Target: peptide-methionine (R)-S-oxide reductase, from Theria.

Target sequence: MSPRRTRPRPLSLCLCLCLAAAAARGAAQSGSCRDKKNCKVVFSQQELRKRLTPLQYHVTQEKGTESAFEGEYTHHKDPGIYKCVVCGTPLFKSETKFDSSSGWPSFYDVINSEAITFTDDFSHGMHRVETSCSQCGAHLGHIFDDGPRPTGKRYCTNSASLSFTPADSSCAEGASGVGSPAQGDKTEL

Starting minibinder sequence: DLMELLREEFGEFLGMVSRKDLLNLFLKFMRERGYPYVSEEKEAQEKMFREFREFFRENVAAQ

The structures described here and the effect of every swap are computed predictions, not measurements.

## Variant 1: R7F + A61L

In the starting binder, Arg7 in helix 1 rests against target Leu189, and Ala61 in helix 4 grazes target His124. With both swapped, the design comes out ahead in the prediction and becomes the running best. Phe7 brushes target Ser101, Leu61 still only grazes His124, and binder Asp21 loses its contact with target Met126. These light contacts do not explain the gain.

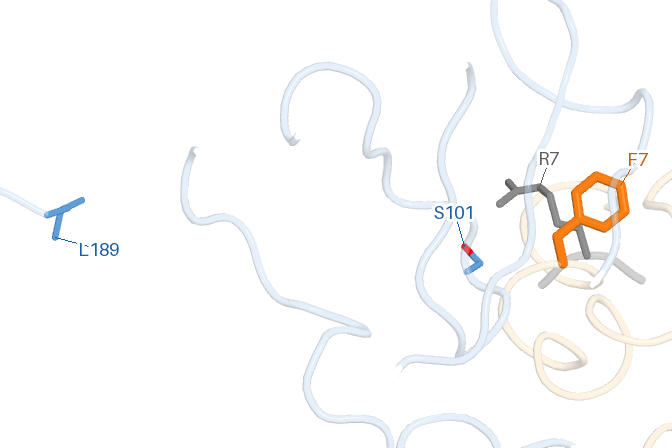
R7F near target Ser101 and Leu189, with the old side chain in gray, the new one in orange and target residues in blue. Here and below, any dashes link polar atoms that lie close in one sampled model; a bond that most other predictions lack is treated as absent in the text.

## Variant 2: R19E

Binder Arg19, in helix 3, lies against target Asp146 and hydrogen-bonds to it through the backbone. Glutamate here is predicted to destabilize the complex greatly, so the swap is dropped. The binder can no longer be placed reliably, plausibly because the new carboxylate repels that of Asp146.

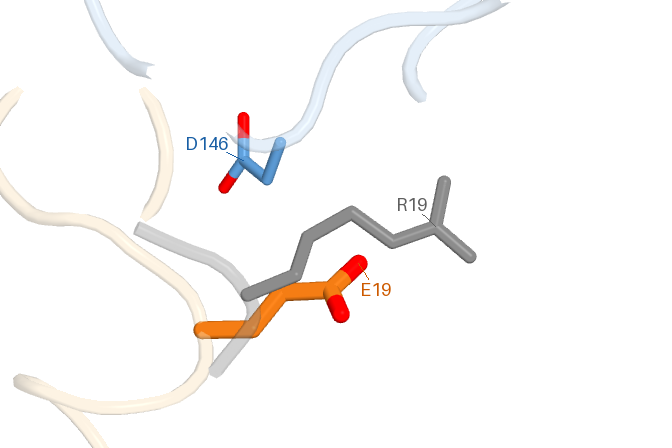
R19E beside target Asp146.

## Variant 3: R19N

The same arginine beside target Asp146 now becomes a neutral amide. This variant comes out behind the running best in the prediction. Asn19 keeps both the backbone hydrogen bond and the contact with Asp146. A short, polar side chain may simply offer less, having neither arginine's favorable charge nor much nonpolar surface.

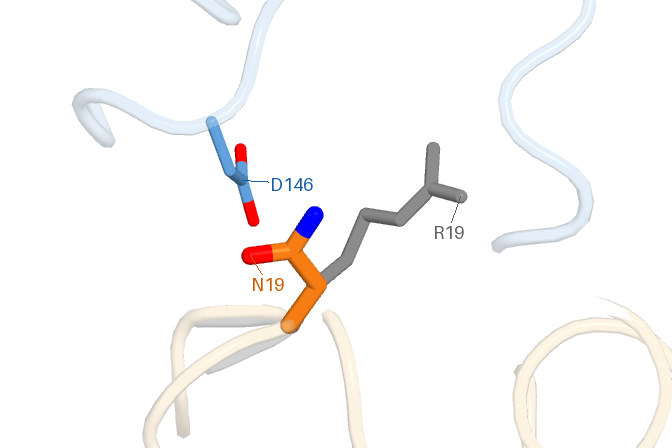
R19N beside target Asp146.

## Variant 4: M16Q

Met16, in the binder's helix 2, nestles against target His124, Met126 and Arg128. The prediction puts the glutamine variant far behind, and methionine stays. Gln16 forms a hydrogen bond to Arg128 but gives up the packing. The two side chains are similar in length, so the likely problem is a polar amide where nonpolar surface is preferred.

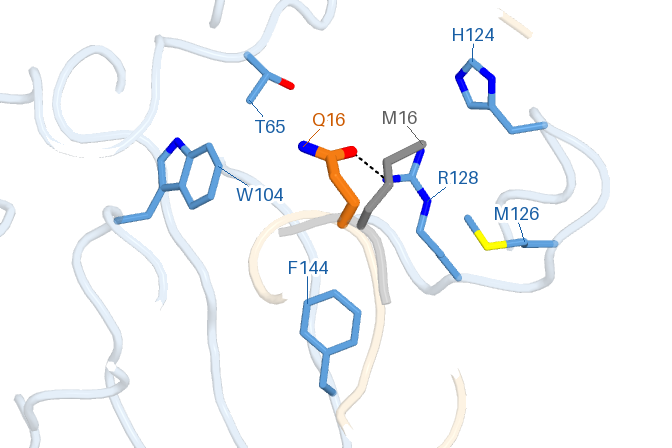
M16Q among target residues including His124, Met126 and Arg128.

## Variant 5: L14K + R19L

Binder Leu14, in helix 2, sits against target Ser102 and makes a backbone hydrogen bond to target Arg154, while binder Arg19 meets target Asp146. The pair of swaps is predicted to destabilize the complex severely and is discarded. No dependable binding arrangement emerges. Lys14 may bring an unwelcome positive charge near Arg154, but its effect cannot be separated from that of Leu19.

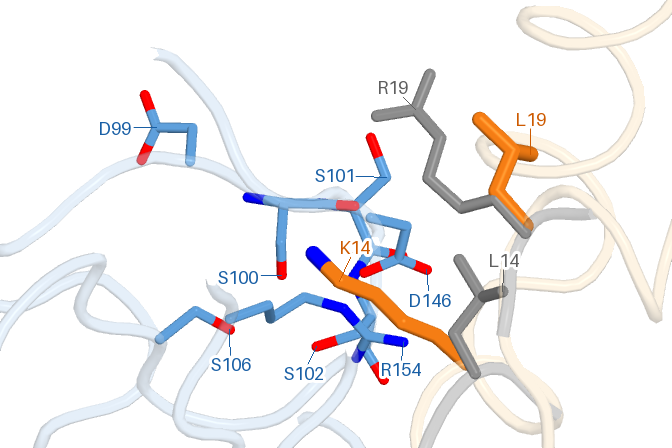
L14K + R19L laid onto the earlier design's pose, near target Ser102, Asp146 and Arg154.

## Variant 6: M16W + Q63T

Binder Met16 contacts target His124, Met126 and Arg128, and Gln63, at the binder's C-terminus, also leans on His124. The variant comes out about level in the prediction, leaving the running best unchanged. Trp16 covers the same target residues as methionine, and Thr63 hydrogen-bonds to the backbone of His124. Position 16 appears to have room for a large aromatic ring.

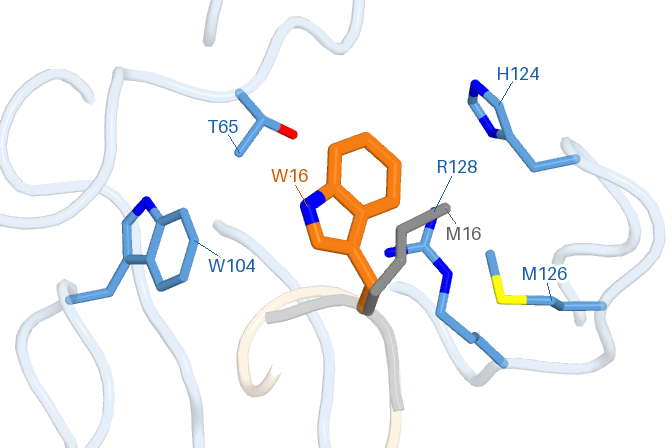
M16W with target Thr65, Trp104, His124, Met126 and Arg128.

## Variant 7: V60Q

Val60, in the binder's helix 4, makes a nonpolar contact with target Met126. Swapping it for glutamine is predicted to destabilize the complex, so valine remains. Gln60 only skims target His124 and Gly125. Binder Met16 also loses target Arg128, and binder Gln63 loses His124, suggesting that the longer, polar side chain unsettles the surrounding patch.

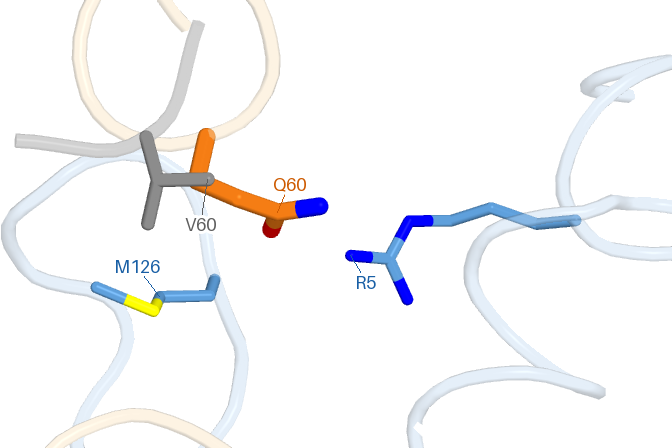
V60Q with target Arg5 and Met126.

## Variant 8: G15M

Gly15, in the binder's helix 2, has no side chain and meets the target only through a backbone hydrogen bond to Arg128. Methionine here is predicted to stabilize the complex, and the variant becomes the running best.

Met15 keeps that bond and reaches into a pocket lined by target Thr65, Trp104, Gly141, His142, Cys156 and Thr157. A new hydrogen bond also joins the backbones of binder Gly11 and target Gly103. The flexible thioether probably fills space that glycine leaves empty, burying nonpolar surface against the tryptophan ring.

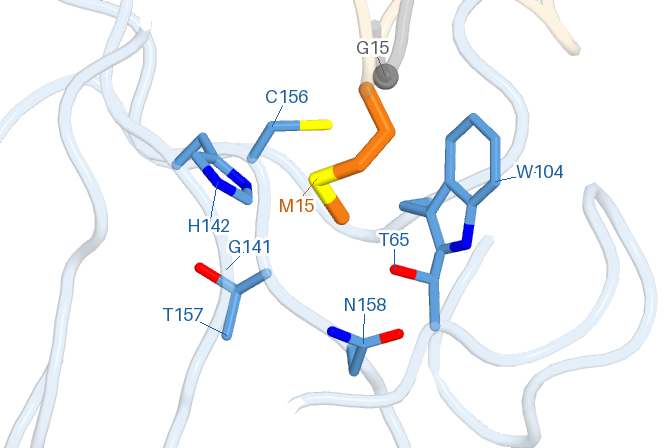
G15M among target residues including Thr65, Trp104, His142 and Cys156.

## Variant 9: F7Y + E8Q + L14T + R19H

In the running best, binder Phe7 brushes target Ser101 and binder Glu8 hydrogen-bonds to it. Binder Leu14 meets target Ser102 and Arg154, while binder Arg19 contacts target Asp146 and bonds to the backbone of target Ser100. Together the swaps land far behind in the prediction, and none is kept. The binder's placement becomes uncertain. Losing leucine's bulk at position 14 may contribute, though no single swap can be blamed.

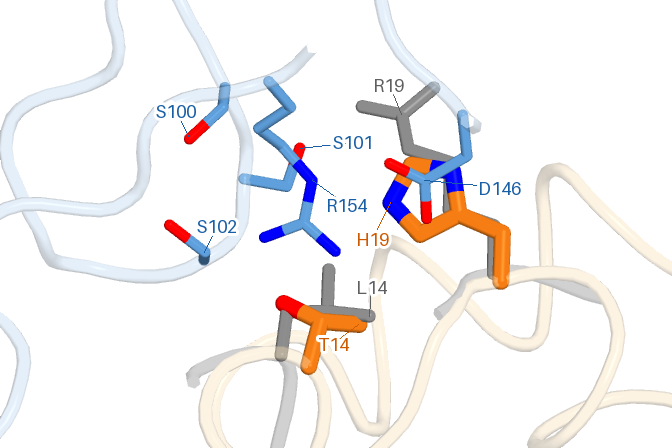
R19H and L14T with target Ser100, Ser101, Ser102, Asp146 and Arg154.

## Variant 10: M16H + R19Y

This variant replaces binder Met16, which lies against target His124, Met126 and Arg128, and binder Arg19, which engages target Ser100 and Asp146. It is predicted to destabilize the complex strongly and is set aside. Tyr19 preserves arginine's contacts and adds one with target Arg154, whereas His16 trades its packing for a hydrogen bond to Arg128. The resemblance to Gln16 points to position 16 as the likelier cause, without proving it.

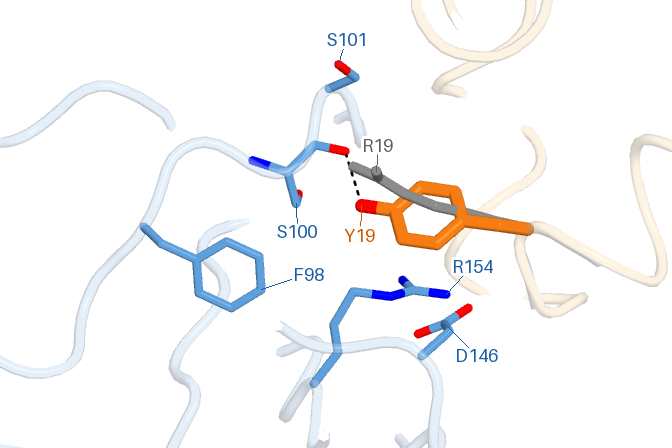
R19Y with target Phe98, Ser100, Ser101, Asp146 and Arg154.

## Variant 11: M15G + L61A

Both swaps restore starting residues. Binder Met15 occupies the pocket at target Trp104, and binder Leu61 by now has a backbone hydrogen bond to target His124. The variant comes out far behind in the prediction, so both residues stay. Gly15 retains only its bond to target Arg128, Ala61 has no consistent contact, and binder Gly11 loses its bond to target Gly103. Emptying the pocket probably accounts for much of this, in line with variant 8, although Ala61 may add to it.

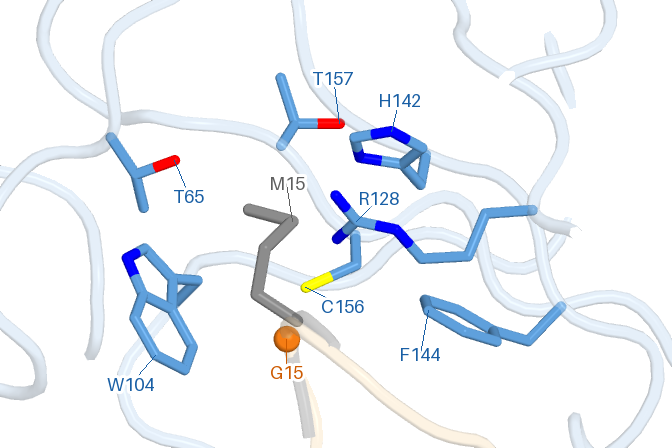
M15G among target residues including Trp104, Arg128, His142 and Cys156.

## Variant 12: F7R + E8K + M16Y + R19I

Binder Phe7 and Glu8 both meet target Ser101, the latter by a hydrogen bond. Binder Met16 rests on target His124, Met126 and Arg128, and binder Arg19 engages target Ser100 and Asp146. The combination comes out ahead in the prediction, and all four swaps enter the running best.

Arg7 now sits firmly against Ser101, which Lys8 only brushes. Tyr16 lightly touches target Thr65, Trp104, His124, Arg128 and Phe144. Ile19 loses the Ser100 bond but keeps the packing and backbone bond with Asp146, so a positive charge is evidently not required there. The contacts do not reveal which swap supplies the gain.

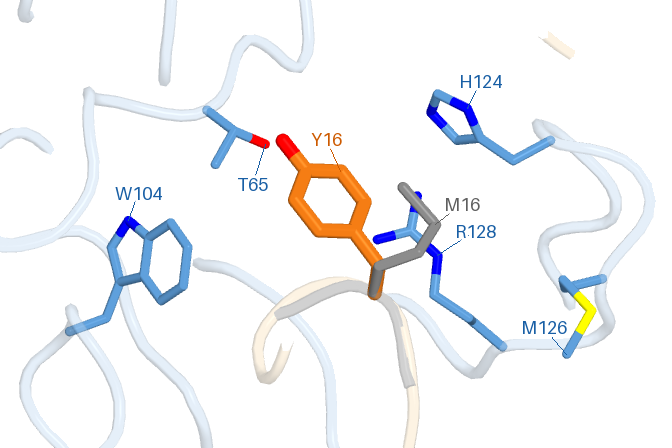
M16Y with target Thr65, Trp104, His124, Met126 and Arg128.

## Variant 13: F13E + L14K

In the binder's helix 2, Phe13 grazes target Trp104, and Leu14 meets target Ser102 and Arg154. Making both charged is predicted to destabilize the complex greatly, and the running best stands. The binder finds no reliable position. Stripping nonpolar surface from this helix may disturb its fold or its seating beside the pocket. Lys14 also appears in variant 5, but never alone.

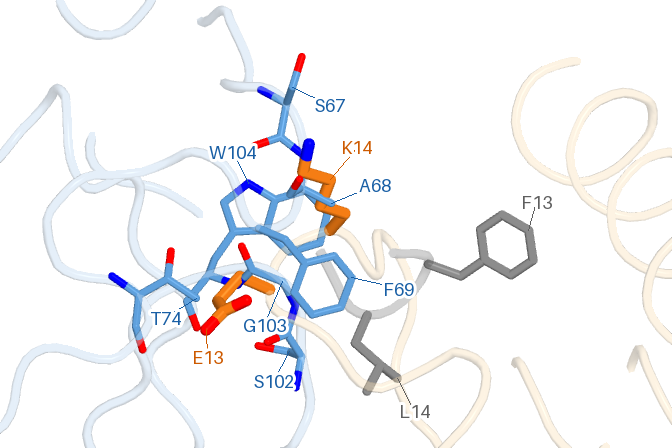
F13E + L14K laid onto the earlier design's pose, near target Phe69, Ser102 and Trp104.

## Variant 14: Y16W

Binder Tyr16 makes glancing contacts with target Thr65, Trp104, His124, Arg128 and Phe144. Tryptophan leaves the predicted stability about unchanged, and tyrosine is retained. Trp16 presses more closely on Thr65 and Trp104 while giving up the other contacts. As in variant 6, the position seems to accept different bulky, largely nonpolar side chains.

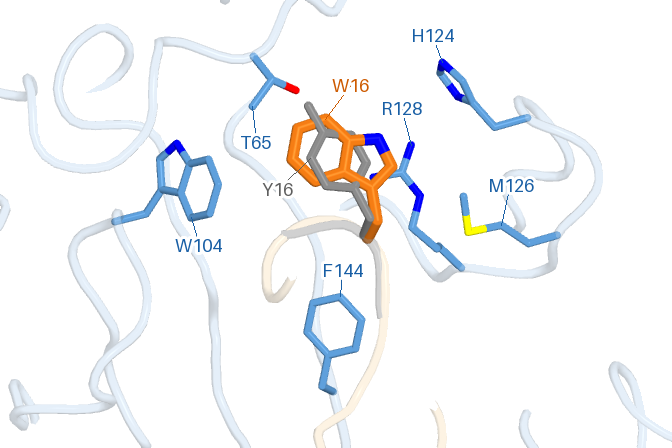
Y16W among target residues including Thr65, Trp104 and Phe144.

## Variant 15: R7K + M15F

Binder Arg7 rests on target Ser101, and binder Met15 fills the pocket at target Trp104. In the prediction these swaps fall far behind, and neither is carried forward. Lys7 moves to target Leu189, touching it and bonding to its backbone. Phe15 still occupies the pocket but contacts target Asn158 in place of Thr157, and the bond from binder Gly11 to target Gly103 disappears. A rigid ring may keep helix 2 from seating as it does with methionine, although Lys7 could share responsibility.

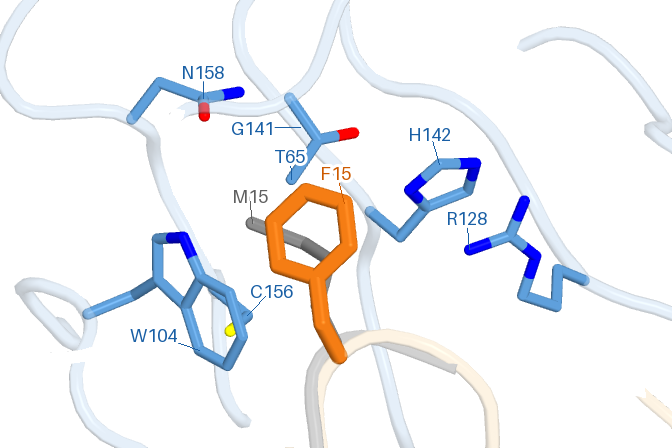
M15F among target residues including Trp104, His142, Cys156 and Asn158.

## Variant 16: K8R + E12R + F13L + M15S

Binder Lys8 skims target Ser101, Glu12 lightly touches target Ala68, Phe69 and Trp104, Phe13 grazes that same tryptophan, and Met15 holds the pocket. The set is predicted to destabilize the complex sharply and is dropped.

Arg12 settles against Ala68 and Phe69, but Arg8 and Leu13 make no lasting contact. Ser15 keeps only target Trp104 and the backbone bond to target Arg128. Binder Arg7, Gly11 and Gln63 lose their target contacts too. Serine is probably too small to fill the pocket, though the other swaps may also matter.

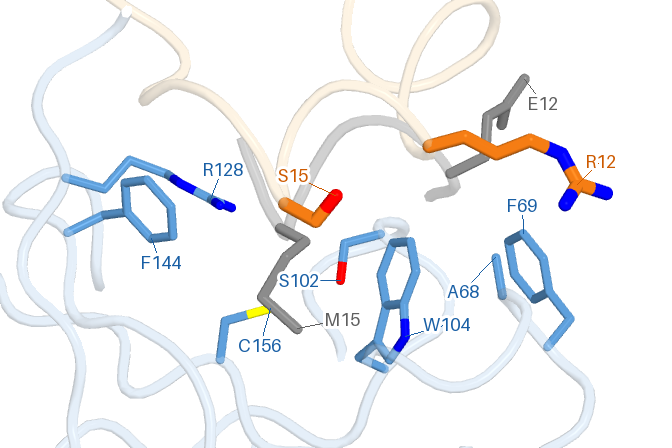
M15S and E12R among target residues including Ala68, Phe69, Trp104 and Cys156.

## Variant 17: E12L + L14E + Y16F + Q63I

Binder Glu12 and Tyr16 make light contacts around target Trp104, binder Leu14 meets target Ser102 and Arg154, and binder Gln63 leans on target His124. This variant comes out far behind in the prediction and is not kept. Its placement is too uncertain to read contacts from. Replacing Leu14 with a charged residue is a plausible cause, but that swap is not isolated.

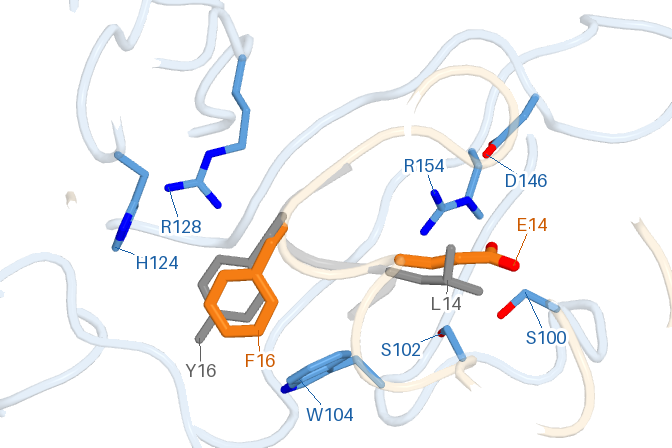
Y16F and L14E laid onto the earlier design's pose, near target Ser102, Trp104, Arg128 and Arg154.

## The overall best

Variant 12 is the best design and comes out far ahead of the start in the prediction, with a confidently modelled interface. It carries E8K + G15M + M16Y + R19I + A61L, position 7 having returned to arginine.

Final sequence: DLMELLRKEFGEFLMYVSIKDLLNLFLKFMRERGYPYVSEEKEAQEKMFREFREFFRENVLAQ

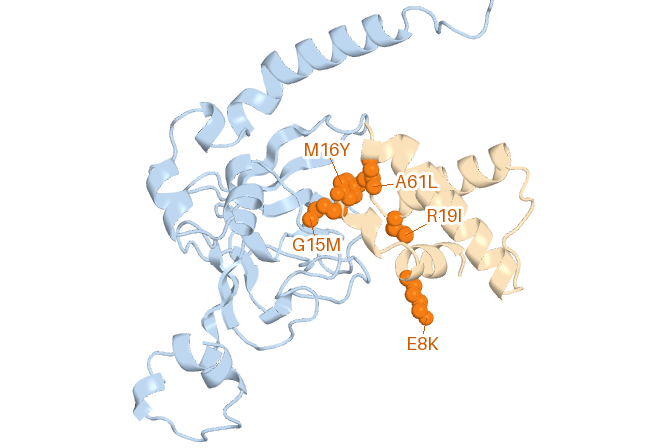
The whole final complex, with the target in pale blue, the binder in pale orange and side chains that differ from the start as orange spheres.

## What this target wants from a binder

Above all, the predictions favor methionine at binder position 15, filling the pocket around target Trp104, His142 and Cys156. It is the only swap that brings a gain when made alone. Variants replacing it with glycine, serine or phenylalanine all fall far behind, though each carries other swaps.

Backbone hydrogen bonds hold the binder around this anchor: Gly11 to target Gly103, Leu14 and Val17 to target Arg154, Met15 to target Arg128, Ile19 to target Asp146, and Val60 and Leu61 to target His124. Binder Arg7 and Gln63 add packing against target Ser101 and His124, respectively.

The predictions also favor keeping leucine at position 14, since every variant with a polar or charged residue there loses its reliable placement, always alongside other swaps. Position 16 suits a bulky, largely nonpolar side chain such as methionine, tyrosine or tryptophan. Position 19 accepts arginine or, in the final combination, isoleucine, and position 60 prefers valine to glutamine. The clearest things to avoid are glutamine at 16 and glutamate at 19 beside target Asp146, with asparagine at 19 carrying a smaller predicted cost.